Designing a nanobody against a DUF7674 family protein

How can a nanobody cover a helical surface where oily side chains lie among charged and polar ones? Burying the former is usually rewarding, while the latter give up water at a cost unless they find a partner. That is the problem posed by this DUF7674 family protein from Lactococcus taiwanensis, whose sequence here may be just one domain. Every structure and outcome below is predicted by a model, and none is an experimental finding.

Target sequence: MINYDNANYVLINKFPKMREIYLEDEDYYEDLPYLFYESEFTPYIMKLIDTNSITQLKEVFEFIEKLLEMGDERLRTLVGVSVVESLFFENKFMENFEELSKLMGKHTLMEFHQCTDFKNRIENEQKK

Starting nanobody: EVQLVESGGGLVQAGGSLRLSCVASGITFNLDFMAWYRQPPGNERDWVATILNDVTFYADSVKGRFTVSRDNAKNTLYLQMNSLEPEDTATYYCWDIVKNIWGQGTLVTVSS

The predicted pose of the binder on its target:
Amino acid sequence: MINYDNANYVLINKFPKMREIYLEDEDYYEDLPYLFYESEFTPYIMKLIDTNSITQLKEVFEFIEKLLEMGDERLRTLVGVSVVESLFFENKFMENFEELSKLMGKHTLMEFHQCTDFKNRIENEQKK
Amino acid sequence: EVQLVESGGGLVQAGGSLRLSCVASGITFNLDFMAWYRQPPGNERDWVATILNDVTFYADSVKGRFTVSRDNAKNTLYLQMNSLEPEDTATYYCWDIVKNIWGQGTLVTVSS
């Protein structure tokens, strides 16, 4: 089963680089999936974009879609905050959005849509 | 320079229809992640609709009455507004979310 309680396990079983990082400091990450996803998985995705690693990016977005489709509500919140929202506010990610969005499923696209009103509110507050 | 220009606003009676256009100009432009917002007089901007690739999303207040679409060959985003109500009176803006560019807006006034 895919859920919040096994979120780190599912990630490290899918991606060897993430497993390597996790095992170097397992006690630190074990109870902090928000930290692990935001501080390690999201930068890993950004590195794949920097190197134009399309095959690995397809695997990443298929994985993200699976978490959003099959995970529980807490896991969907984790992915939405630590991965999707973090990517949405990365200028380099958004500059490549046209091509990257072609790798995304509808659950992932829905999460990006939900970031738009948050962006609008932040920008209105900064203008004040 | 990339610009968005809305048009198609005007005065219409309740129950009527309008089609808004948002024309994009510039060297490189795509309409894959676009939204319509509206600002009623004296109020903050409210979300109306979003188009993201082939998926569309609508605010509950407009669902079933408004339809967003695009024509990439013409660099144009559309908002078809049917069954208009006085509460739809607002300045309507299009937003290119990826490039973070807003249009100047087009005024829609729905009279009772």

Residues are numbered sequentially along each chain, not by an antibody scheme. Each mutant is made from and compared with the parent sequence, meaning the best design so far. Edited residues always belong to the binder.

Problem: Ile97 in CDR3 rests against the target's Phe88 and Thr116. What does Ile97→Val do?

Solution: The mutant outperforms in silico and becomes the parent sequence. Valine keeps both contacts, and the binder's Trp102 now reaches the target's Asn120. The smaller side chain may let the surfaces settle together.

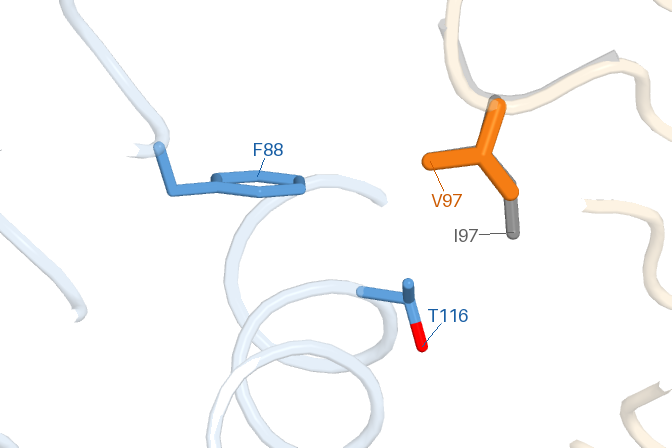
Ile97→Val beside target Phe88 and Thr116, with the old side chain gray, the new one orange and target residues blue. In every panel, a dashed line is a polar contact in that particular model; a bond that most other predictions lack is treated as absent in the text.

Problem: Phe57 in CDR2 lies against the target's Met110 and His113. How does Phe57→Ala fare?

Solution: It is strongly disfavored by the calculation. Alanine only grazes Met110 and leaves His113. A methyl group probably covers too little of this surface.

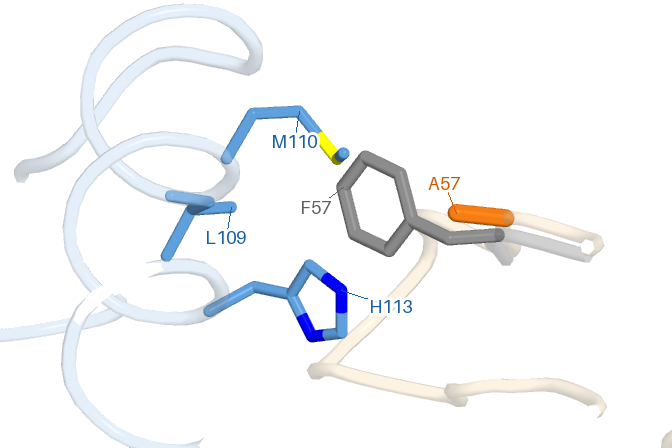
Phe57→Ala with target Leu109, Met110 and His113.

Problem: What if Phe57→Ile puts a branched side chain where the ring meets Met110 and His113?

Solution: This mutant underperforms in silico. Isoleucine touches both target residues, so the ring's broad, flat face seems to supply something that contact alone does not.

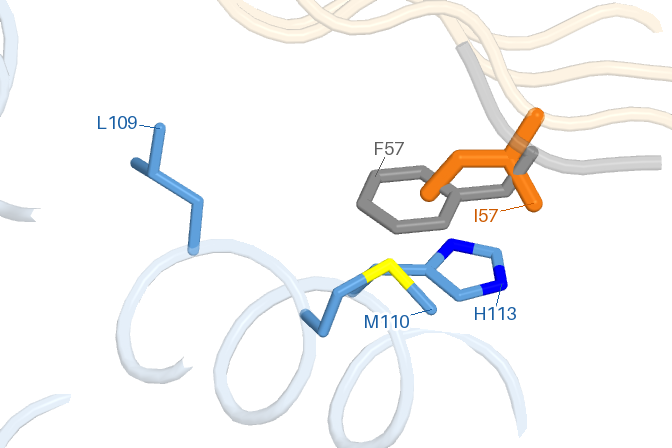
Phe57→Ile with target Leu109, Met110 and His113.

Problem: Asn100 in CDR3 leans on the target's Lys119 and hydrogen-bonds to its Glu123. What follows from Asn100→Leu?

Solution: The calculation disfavors it. Leucine keeps Lys119 but cannot bond to Glu123. The pose shifts, pulling the binder's Asn30 off the target's Glu98 and moving the binder's Phe33 from Phe88 toward Glu98 and Ser101. The cost may lie in this rearrangement as well as the lost bond.

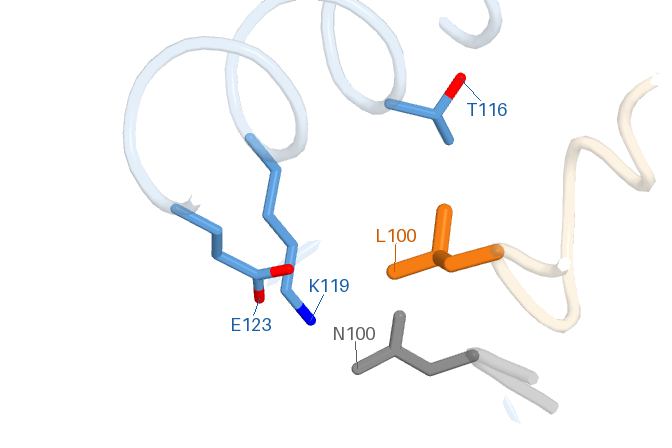
Asn100→Leu with target Thr116, Lys119 and Glu123.

Problem: Thr50 in CDR2 both touches and hydrogen-bonds to the target's His113. What is the effect of Thr50→Gln?

Solution: The mutant underperforms badly in silico, and the model finds no reliable placement for it. Glutamine can form hydrogen bonds too, but is plausibly too long for this spot.

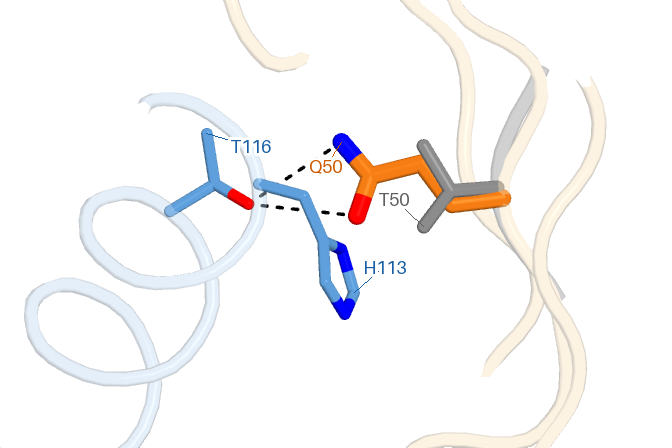
Thr50→Gln with target His113 and Thr116.

Problem: Returning to Asn100 and its target partners Lys119 and Glu123, how does Asn100→Trp compare?

Solution: It is disfavored by the calculation. Tryptophan retains both partners, including the hydrogen bond, and adds the target's Thr116 and Asn120. Yet the binder's Phe33 again leaves Phe88. Both replacements suggest that a larger, oilier residue here disturbs packing elsewhere.

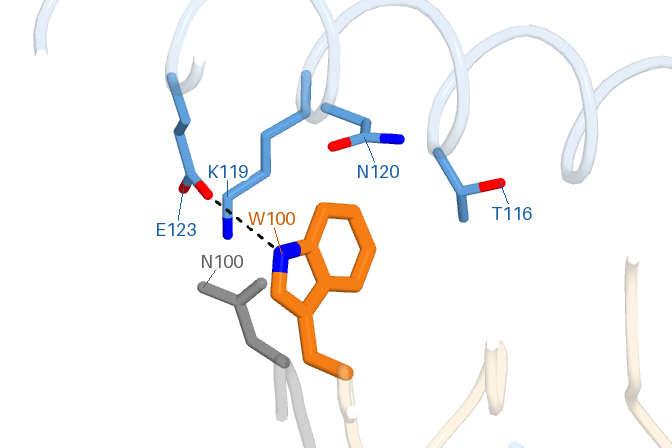
Asn100→Trp with target Thr116, Lys119, Asn120 and Glu123.

Problem: Leu52 in CDR2 nestles against the target's Phe97 and Leu109. What happens with Leu52→Arg?

Solution: The calculation disfavors it heavily and yields no trustworthy arrangement of the complex. A long, charged side chain is probably hard to bury between these hydrophobic residues.

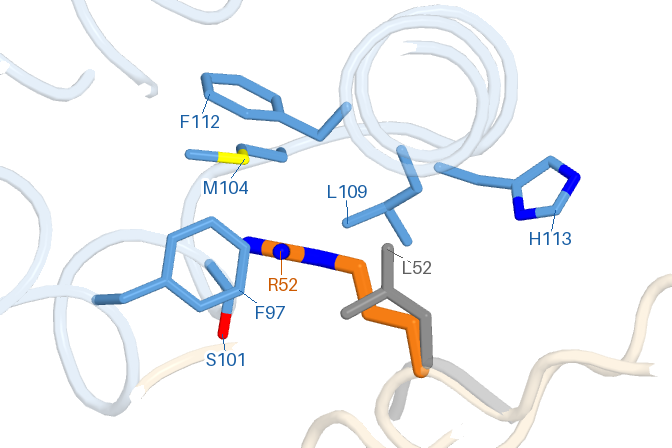
Leu52→Arg laid onto the earlier design's pose, with target Phe97, Leu109, Phe112 and His113.

Problem: Phe57→Pro exchanges the aromatic ring on the target's Met110 and His113 for a small, rigid one. What results?

Solution: The mutant underperforms in silico. Proline contacts both residues and neighboring CDR2 side chains gain contacts, but the binder's Phe33 loses the target's Phe88 and His113. As with alanine and isoleucine, the missing aromatic surface is a likely cause.

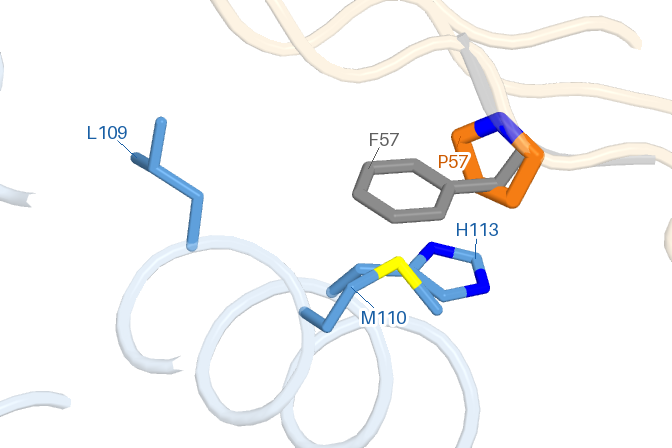
Phe57→Pro with target Leu109, Met110 and His113.

Problem: Asn53 in CDR2 hydrogen-bonds to both the backbone and side chain of the target's Ser101. What does Asn53→Gly do?

Solution: Glycine is disfavored by the calculation. It makes no lasting contact with the target, suggesting that the amide helps anchor this loop.

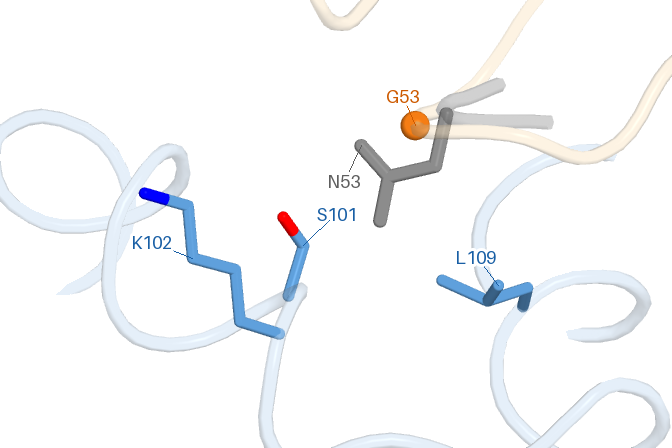
Asn53→Gly with target Ser101, Lys102 and Leu109.

Problem: Asn53→Asp keeps the shape of the side chain bonded to Ser101 but adds a charge. How does it fare?

Solution: It underperforms by a wide margin in silico, with no dependable binding pose. Aspartate's side chain cannot donate a hydrogen bond to a backbone carbonyl, and its charge is costly to bury, which may make it worse than having no side chain.

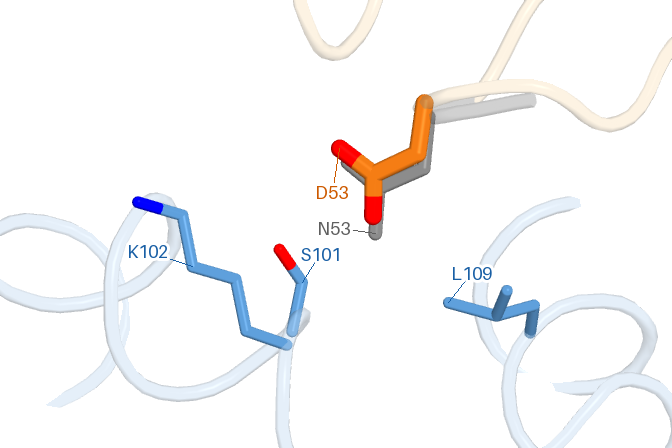
Asn53→Asp laid onto the earlier design's pose, with target Ser101, Lys102 and Leu109.

Problem: What does Leu52→Val do where leucine meets the target's Phe97 and Leu109?

Solution: The mutant is about level in silico, and the parent sequence stays. Valine holds both contacts, while the binder's Val55 gains Leu109 and its Asn53 loses the bond to Ser101's side chain. Hydrophobic character seems to matter more here than exact length.

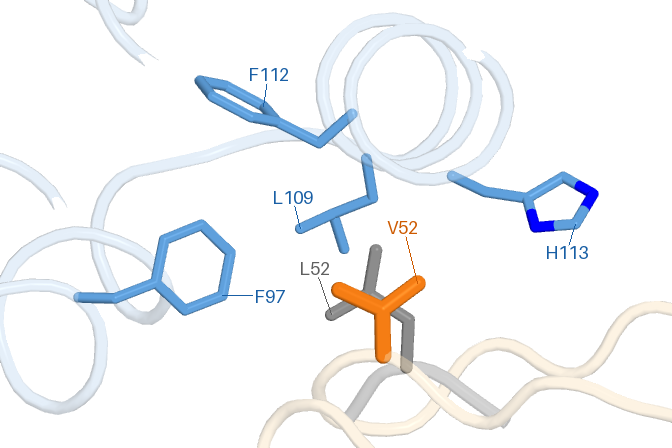
Leu52→Val with target Phe97, Leu109, Phe112 and His113.

Problem: Asn30 in CDR1 touches and hydrogen-bonds to the target's Glu98. What comes of Asn30→Asp?

Solution: The edit is disfavored by the calculation. Both interactions vanish and a negative charge now sits near Glu98, so repulsion probably replaces attraction.

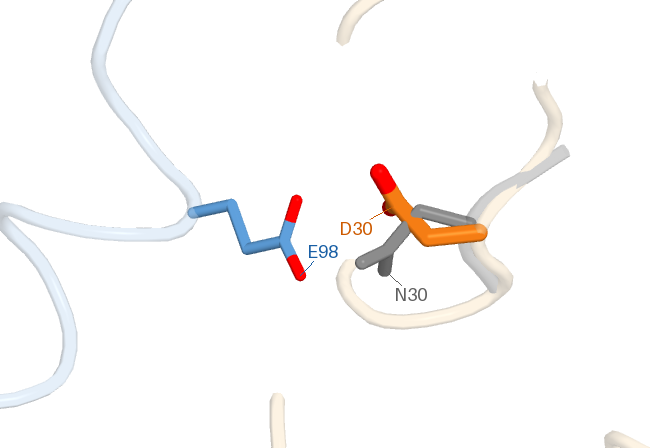
Asn30→Asp with target Glu98.

Problem: Asp32, also in CDR1, lies close to the like charge of the target's Glu98. How does Asp32→Pro compare?

Solution: This mutant is favored by the calculation and takes over as the parent sequence. Proline packs against Glu98, although the binder's Trp102 loses Asn120. Relief of repulsion is the likely gain, perhaps helped by a stiffer loop.

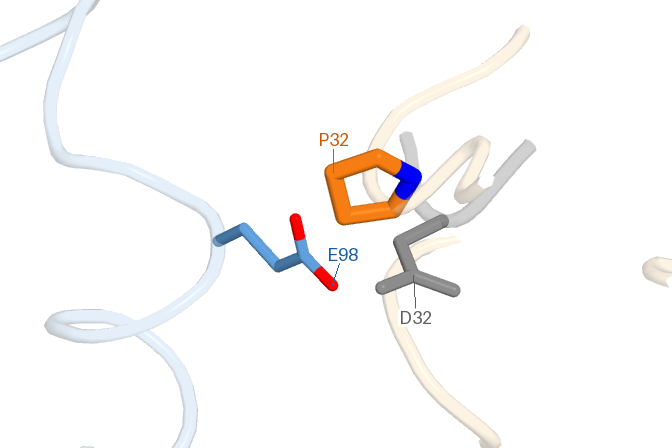
Asp32→Pro with target Glu98.

Problem: Val55 in CDR2 only brushes the target's Leu109. What is the effect of Val55→Leu?

Solution: Leucine outperforms in silico and is carried into the parent sequence. It packs against Leu109 and the target's Lys106, presumably along the lysine's hydrocarbon stem. That added burial seems to outweigh the loss of the binder's Asn53 bond to the Ser101 backbone.

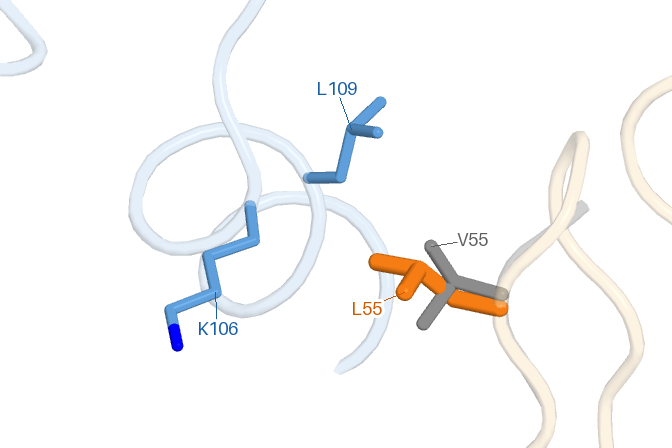
Val55→Leu with target Lys106 and Leu109.

Problem: With Leu55 now resting on the target's Lys106 and Leu109, what does Leu55→Glu do?

Solution: The mutant underperforms in silico. Glutamate scarcely reaches either residue and forms no salt bridge with the lysine. The binder's Asn53 regains its backbone bond, but framework Tyr37 and Arg45 lose their bonds to the target's Asp117 and Asn120. Nonpolar reach appears more useful here than opposite charge.

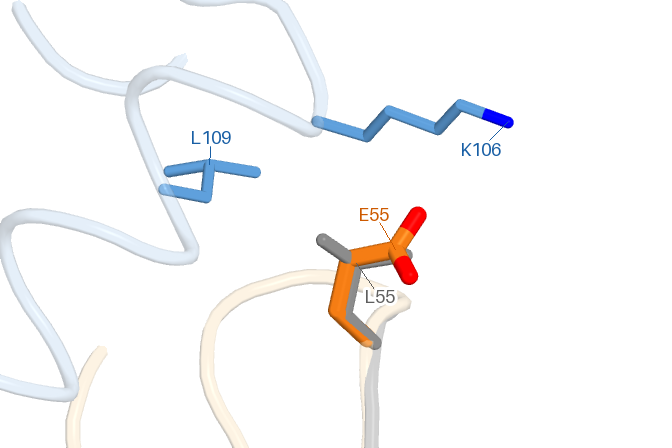
Leu55→Glu with target Lys106 and Leu109.

Problem: Val98 in CDR3 sits against the target's Met94 and Phe97. What follows from Val98→Ile?

Solution: The calculation finds little difference, so valine stays. Isoleucine keeps the same partners, and the binder's Phe33 picks up Met94. This patch apparently accommodates either size.

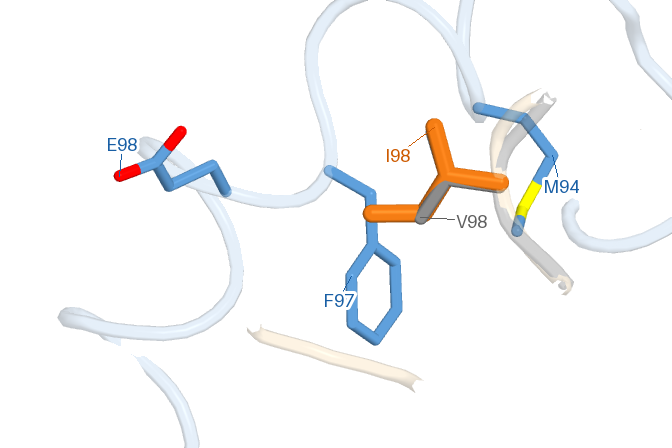
Val98→Ile with target Met94, Phe97 and Glu98.

The best design combines Ile97→Val, Asp32→Pro and Val55→Leu. It far outperforms the starting nanobody in silico, and its interface is predicted with confidence.

Final sequence: EVQLVESGGGLVQAGGSLRLSCVASGITFNLPFMAWYRQPPGNERDWVATILNDLTFYADSVKGRFTVSRDNAKNTLYLQMNSLEPEDTATYYCWDVVKNIWGQGTLVTVSS

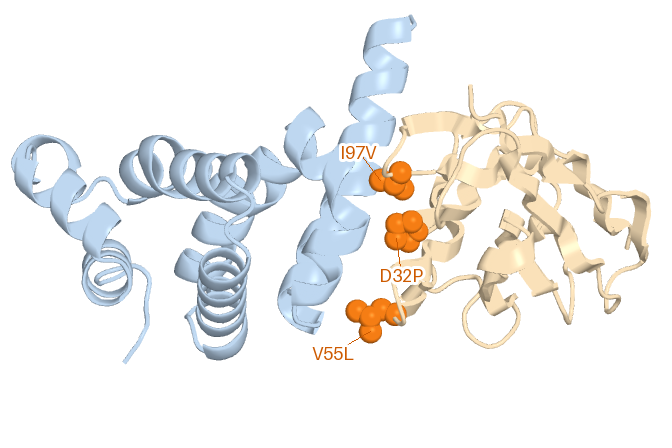
The final complex, with the target pale blue, the binder pale orange and side chains that differ from the start as orange spheres.

The predictions favor a hydrophobic center on this target. The binder's Phe33, never edited, spans the target's Phe88, Phe97, Phe112, His113 and Thr116. Around it they favor an aromatic ring at binder position 57 for Met110 and His113, leucine at 55 for Lys106 and Leu109, valine at 97, leucine or valine at 52, and valine or isoleucine at 98.

For polar contacts they favor compact, neutral side chains: the binder's Thr50 on His113, Asn30 on Glu98, Asn53 on Ser101 and Asn100 on Glu123, with uncharged Pro32 beside Glu98. The binder's Tyr37, Arg45, Trp47 and Trp95 complete the modelled interface but are untested. The predictions advise against negative charge at 30, 32, 53 or 55, arginine at 52, smaller residues at 57, and bulkier ones at 50 or 100.